# A nanobody against a helix end of a 50S ribosomal protein

The end of a helix poses a mixed chemical problem: its exposed backbone groups need hydrogen-bond partners, while nearby hydrophobic side chains need cover. In this target, a 50S ribosomal protein, the helical stretch Trp103–Thr106 carries two acidic residues and runs into a greasy loop, Gly107–Leu109. A second helix presents Lys50–Tyr52 alongside.

Target sequence: MGADLQEELLEIKALDESEKIADKVCKKLMSMQKVPEFPTGSVPIADAAKIYGRDQDWVRAGIVQGWLPIGIATRAGEKITKLSQMNSVYGRINYYISPKKLWEDTGILWQKSN

Starting nanobody: QVQLVESGGGLVQPGGSLRLSCAASGFTFSDYIMNWYRQVPGQGLEWVTSILPNGYTLYADSVKGRFTVSRDNPKSTVSLQMNSLKPEDTGVYYCMAANIASPGLHHWGQGTQVTVSS

Predicted starting complex, target first:
Amino acid sequence: MGADLQEELLEIKALDESEKIADKVCKKLMSMQKVPEFPTGSVPIADAAKIYGRDQDWVRAGIVQGWLPIGIATRAGEKITKLSQMNSVYGRINYYISPKKLWEDTGILWQKSN
Amino acid sequence: QVQLVESGGGLVQPGGSLRLSCAASGFTFSDYIMNWYRQVPGQGLEWVTSILPNGYTLYADSVKGRFTVSRDNPKSTVSLQMNSLKPEDTGVYYCMAANIASPGLHHWGQGTQVTVSS
Repeated sequence: MGADLQEELLEIKALDESEKIADKVCKKLMSMQKVPEFPTGSVPIADAAKIYGRDQDWVRAGIVQGWLPIGIATRAGEKITKLSQMNSVYGRINYYISPKKLWEDTGILWQKSN
Repeated sequence: QVQLVESGGGLVQPGGSLRLSCAASGFTFSDYIMNWYRQVPGQGLEWVTSILPNGYTLYADSVKGRFTVSRDNPKSTVSLQMNSLKPEDTGVYYCMAANIASPGLHHWGQGTQVTVSS
């Protein structure tokens, strides 16, 4: 093994160790980021209303119109984006509220009931 | 610059009481939801309580009836009164500020240690 090849192998090894250190530092920094574990499922409209100190219709309207960015509203698999679409004549609206987005907005971790 | 500084932690016997305080600066405190979280080494963050700008409060089931959160907007402080302390309440307590006008931007304090032990 020539001196030039041996030197190259040492440099490759040094780069590998540097990358392992950088990865460890990065994982450490990310683990210091304060993010709780989120429950699965959707936050009920009623629970979101309590968290914001508002009534349930406020929550529904905010999700539909997009100024409350915690979830989506759909009917027959299609997103609802306007108040005029909320008339019950058009059928049932399904709401999904993300525990993570609620936490990002409020700092409050929704506690899933049993 | 934004700063949150917790204080009031310490060692207390089971059944005892402590009062934590969090002093805030560098932002409009009265616009923020203030939160208390706690963490035991090797475990995840646990939400304890929150207080909205208007004073409305929420508590985790594990502390409800024993802990009381309050805020003093003129002094930019949030406090946590902890009564009937249990060994399970041991951990580092963090205050955290969130503003619904700026989702995802959370400000965290450095924490204060609470130890409940005989």

Nothing here is measured; all structures and binding effects come from a model. Numbering is sequential along each chain rather than by an antibody scheme. Each step is compared with the current lead, initially the starting nanobody, and a swap is carried forward only where stated.

## The binder's CDR2 and CDR1

The first step, L52D in CDR2, is predicted to be strongly deleterious. Binder Leu52 only grazes target Ile51 and Ile108, yet with aspartate the model finds no reliable binding mode. A charge beside these hydrophobic side chains probably costs too much to desolvate.

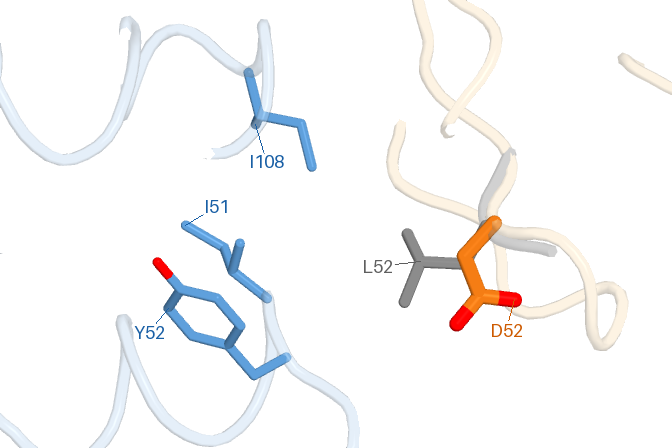
L52D overlaid on the earlier pose near target Ile51, Tyr52 and Ile108, with the old side chain gray, the new one orange and the target blue. The close-ups each come from a single predicted structure, whose polar contacts are dashed; the description keeps to bonds found in a majority of the models.

Pairing N35L in CDR1 with G104L in CDR3 makes binding much less likely, by the model. Binder Asn35 rests against target Gly107, and binder Gly104 shares a backbone hydrogen bond with target Glu104. The variant has no dependable pose, and either leucine could be crowding the target's backbone.

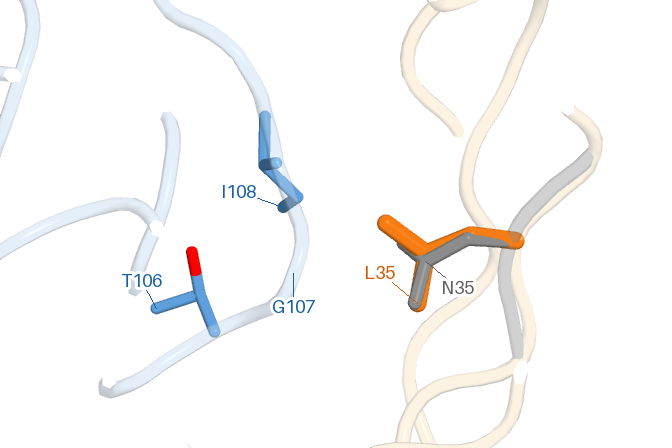
N35L overlaid on the earlier pose beside target Thr106, Gly107 and Ile108.

## CDR3 beside the target's acidic residues

With N99L, predicted affinity rises, and the variant becomes the current lead. Asparagine and leucine alike only brush target Asp105, so the effect seems indirect, perhaps through loop shape. Binder Asn35 gains a hydrogen bond to the target's Thr106 backbone, the binder's Ala101 backbone bonds to target Asp105, and binder Tyr56 reaches target Gly53. Binder Ile100 loses touch with Asp105.

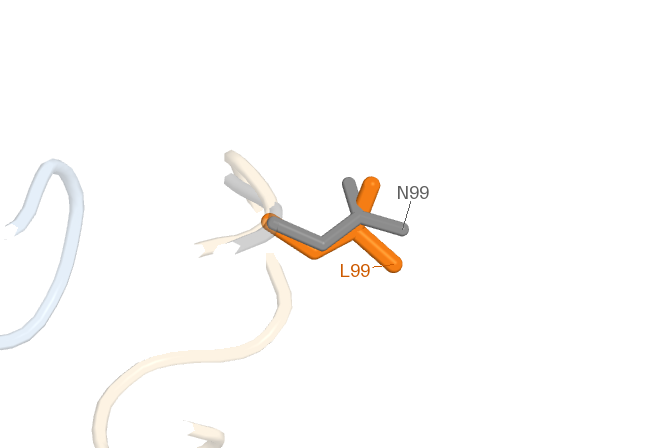
N99L, with no target residue near enough to be drawn.

L99F, at the same position, is computed to be highly unfavorable. Phenylalanine makes no more contact with target Asp105 than leucine does, while both new hydrogen bonds disappear and binder Pro103 leaves target Glu104. The ring may disturb a loop arrangement that leucine supports.

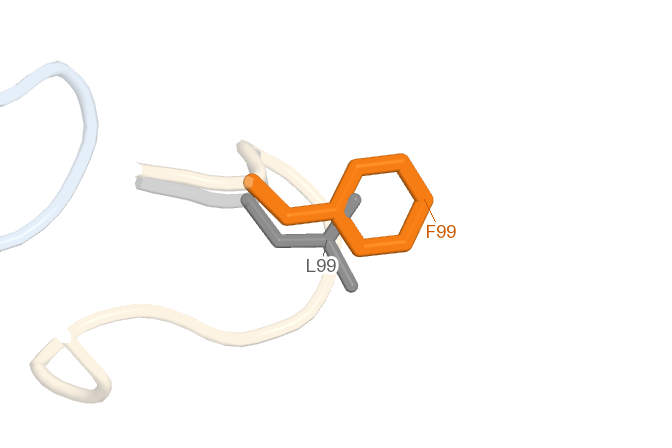
L99F, with no target residue within drawing range.

Predicted affinity falls sharply with G104Q. The backbone bond from binder Gly104 to target Glu104 gives way to an unresolved pose. Since this swap comes alone, it suggests that the position needs glycine's small size or backbone freedom, which would also fit the earlier leucine result.

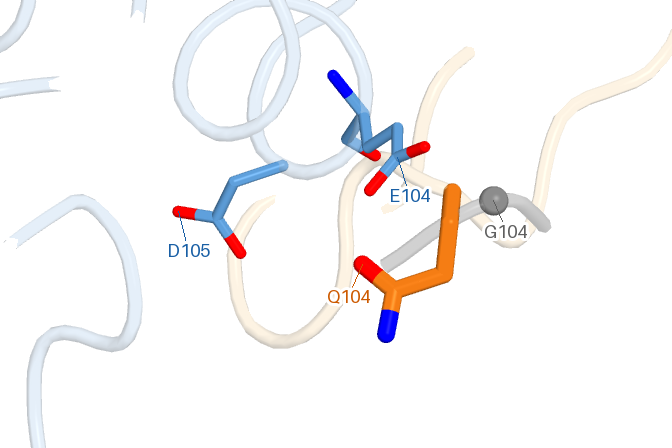
G104Q superposed on the earlier pose next to target Glu104 and Asp105.

## The binder face over target Thr106–Ile108

Together, N35P and S50Y are predicted to be severely deleterious. In the current lead, binder Asn35 bonds to the target's Thr106 backbone and binder Ser50 lies against target Ile108; the variant cannot be placed with confidence. Proline removes the amide donor and tyrosine adds considerable bulk, but their effects cannot be separated.

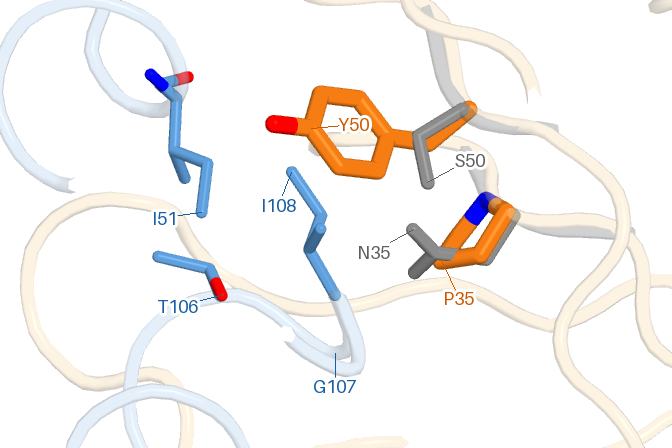
S50Y and N35P overlaid on the earlier pose among target Ile51, Thr106, Gly107 and Ile108.

The next step combines L58I in CDR2 with H106Y in CDR3, and the model finds binding far less likely. Binder Leu58 covers target Ile51 and Ile108, while binder His106 lies against target Trp103 and Glu104 and bonds to both backbones. No convincing pose remains. Tyrosine may be too long for histidine's bonds, though the altered branching at 58 could also matter.

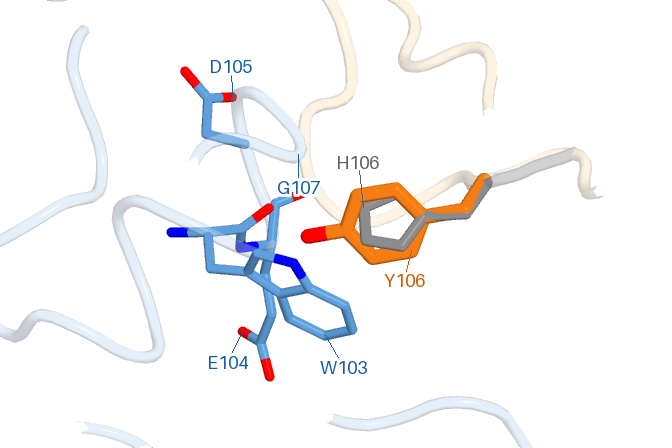
H106Y superposed on the earlier pose by target Trp103, Glu104, Asp105 and Gly107.

## Around target Lys50–Gly53

L52W is computed to be very unfavorable. Binder Leu52 now sits against target Tyr52, and tryptophan leaves the model without a settled complex. The indole is plausibly too large for this spot.

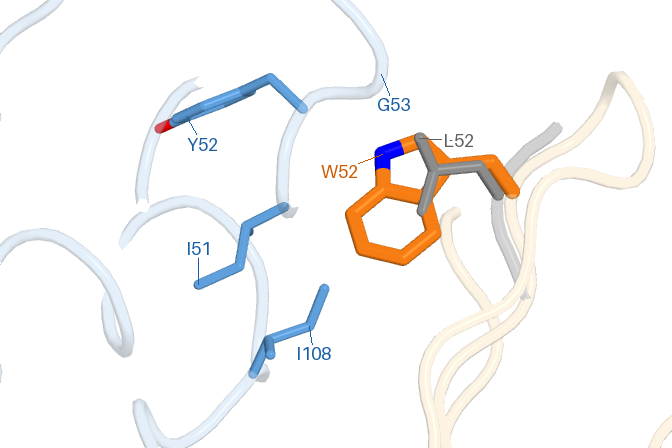
L52W overlaid on the earlier pose near target Ile51, Tyr52, Gly53 and Ile108.

The CDR3 swap I100T is predicted to be beneficial and joins the current lead. Threonine keeps isoleucine's contact with target Tyr52, so the contacts do not explain the gain. A smaller, more polar side chain may simply suit the neighborhood of target Asp105.

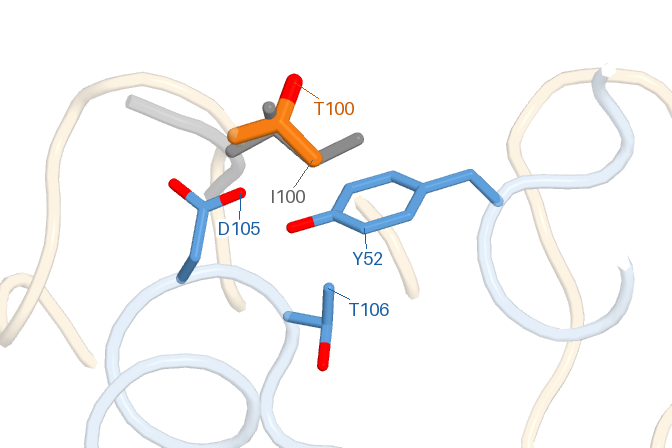
I100T with target Tyr52, Asp105 and Thr106.

Y56G, in CDR2, brings a steep fall in predicted affinity. Binder Tyr56 lies across target Lys50 and Gly53, and with glycine there is no trustworthy pose. Losing the ring probably uncovers this patch and may also loosen the loop.

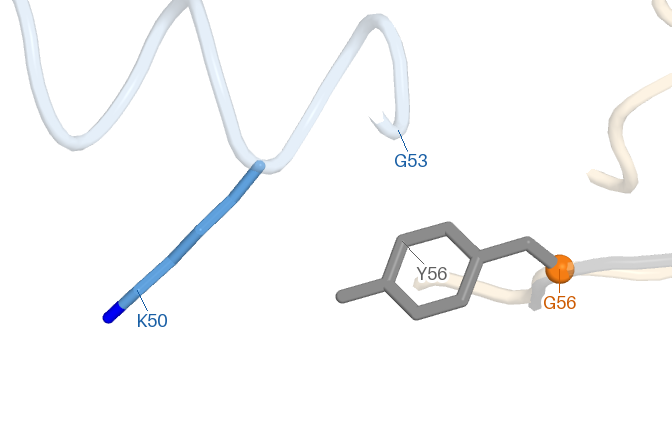
Y56G superposed on the earlier pose beside target Lys50 and Gly53.

## CDR3 along target Trp103–Thr106

P103I is predicted to be neutral and is not retained. Binder Pro103 touches target Pro69 and Glu104, whereas isoleucine finds no lasting partner. The binder's Gly104 backbone bond also goes, but its Thr100 gains contact with target Asp105, perhaps in compensation.

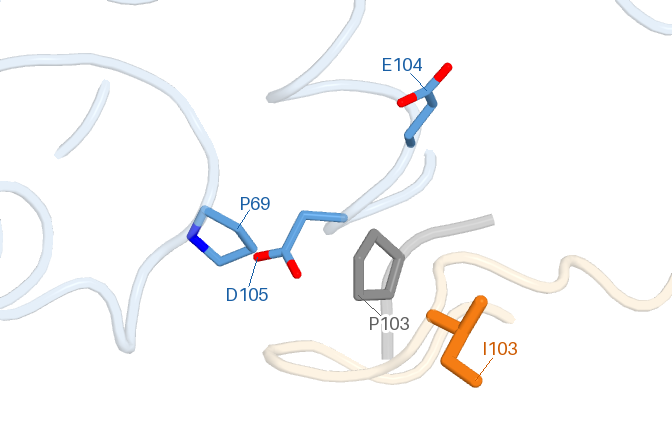
P103I with target Pro69, Glu104 and Asp105.

A98G leaves the nanobody much less likely to bind, by the model. Binder Ala98 sets its methyl against target Thr106, which glycine hardly reaches. Binder Asn35 and Gly104 also lose their hydrogen bonds to the target's backbone, suggesting that this small contact helps seat the surrounding residues.

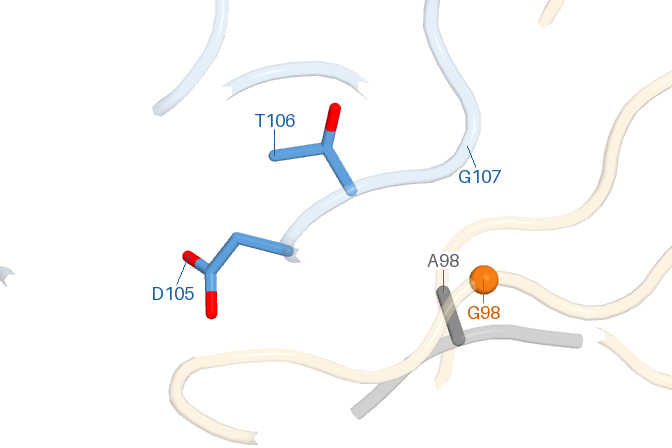
A98G with target Asp105, Thr106 and Gly107.

For H106G, the computed effect is unfavorable. Glycine keeps none of the histidine's bonding or packing with target Trp103 and Glu104, and binder Pro103 and Gly104 also let go of Glu104. New contacts, from binder Leu105 to target Trp103 and binder Thr100 to target Asp105, apparently do not make up the loss.

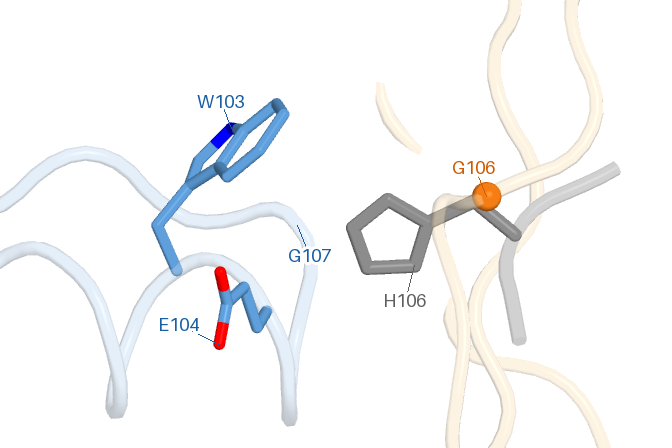
H106G with target Trp103, Glu104 and Gly107.

## The CDR2 and CDR3 edges of the site

When L52H and A101G are made together, predicted affinity rises, and both enter the current lead. Binder His52 preserves leucine's contact with target Tyr52 and adds a hydrogen bond to the target's Ile51 backbone. Binder Gly101 keeps alanine's backbone bond to target Asp105. Meanwhile, binder Leu58 leaves target Ile108, binder Thr100 leaves target Tyr52, and binder His106 loses its bond to target Trp103. Histidine offers a donor without aspartate's charge or tryptophan's bulk, which could explain the gain, but neither swap is tested alone.

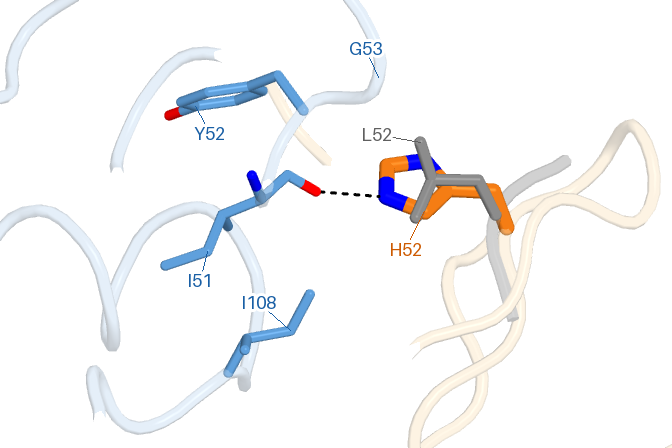
L52H with target Ile51, Tyr52, Gly53 and Ile108.

Predicted affinity is essentially unchanged by P103Y, so proline stays. Tyrosine holds the contact with target Pro69 but not Glu104, while binder Leu58 regains target Ile108 and binder His106 regains its bond to target Trp103. As with isoleucine, the position appears tolerant.

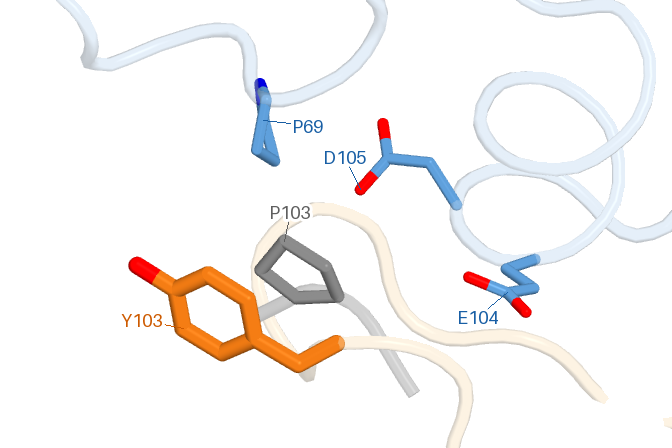
P103Y with target Pro69, Glu104 and Asp105.

The CDR2 pair S50T and L58Y is predicted to be strongly deleterious. Binder Thr50 touches target Ile108 as serine does. Where binder Leu58 packs against target Lys50 and Ile51, tyrosine bonds to both backbones and contacts Ile51 and Ile108. The binder's His106 bond to target Trp103 also returns. However, binder Asn35, Tyr37 and Tyr56 lose their bonds to the target's backbone at Thr106, Leu109 and Lys50, respectively. One or both swaps may shift the binder, gaining local bonds at the expense of a wider network.

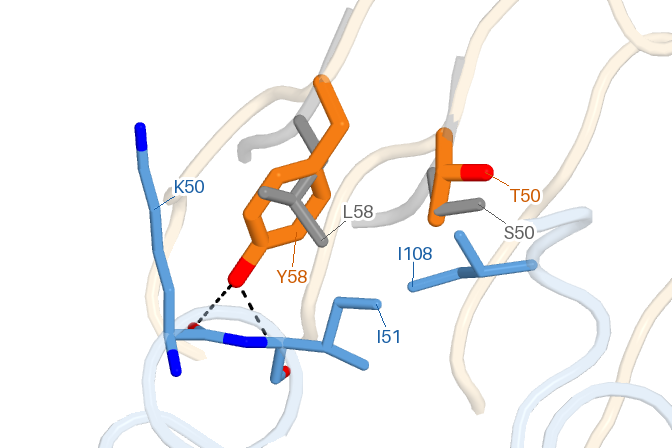
L58Y and S50T with target Lys50, Ile51 and Ile108.

## What the target wants

The best design carries L52H, N99L, I100T and A101G. Its interface is modelled with confidence, and it is predicted to bind far better than the starting nanobody.

Final sequence: QVQLVESGGGLVQPGGSLRLSCAASGFTFSDYIMNWYRQVPGQGLEWVTSIHPNGYTLYADSVKGRFTVSRDNPKSTVSLQMNSLKPEDTGVYYCMAALTGSPGLHHWGQGTQVTVSS

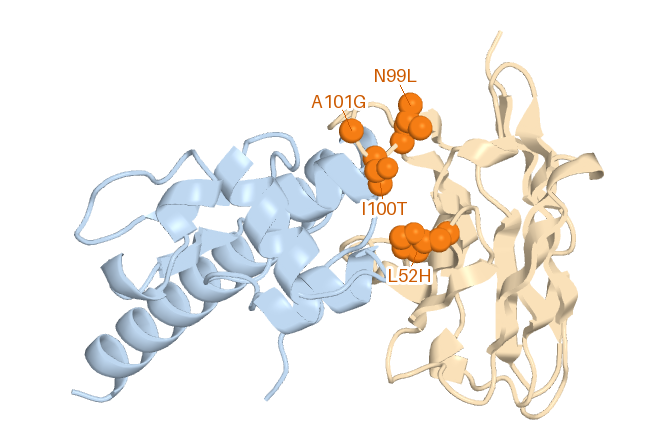
The final complex, with the target pale blue, the binder pale orange and side chains that differ from the start as orange spheres.

The predictions favor a binder that satisfies the target's exposed backbone with well-placed polar side chains. Binder Asn35 bonds to target Thr106, Tyr37 to Gly107 and Leu109, His52 to Ile51, Tyr56 to Lys50, and His106 to Glu104. Hydrophobic framework residues, never varied here, supply cover: binder Trp47 over target Ile108 and Leu109, and binder Leu45 over target Lys34–Pro36.

Within the binder's CDR3, the model prefers alanine's methyl at 98, leucine at 99, threonine at 100 and glycine at 104, while 103 accepts varied side chains. It disfavors aspartate or tryptophan at 52, phenylalanine at 99, and stripping positions 56, 98 or 106 to glycine. Changes at 35, 50 and 58 fare poorly, though only paired swaps test them. Extra hydrogen bonds look worthwhile only when most of the existing network survives.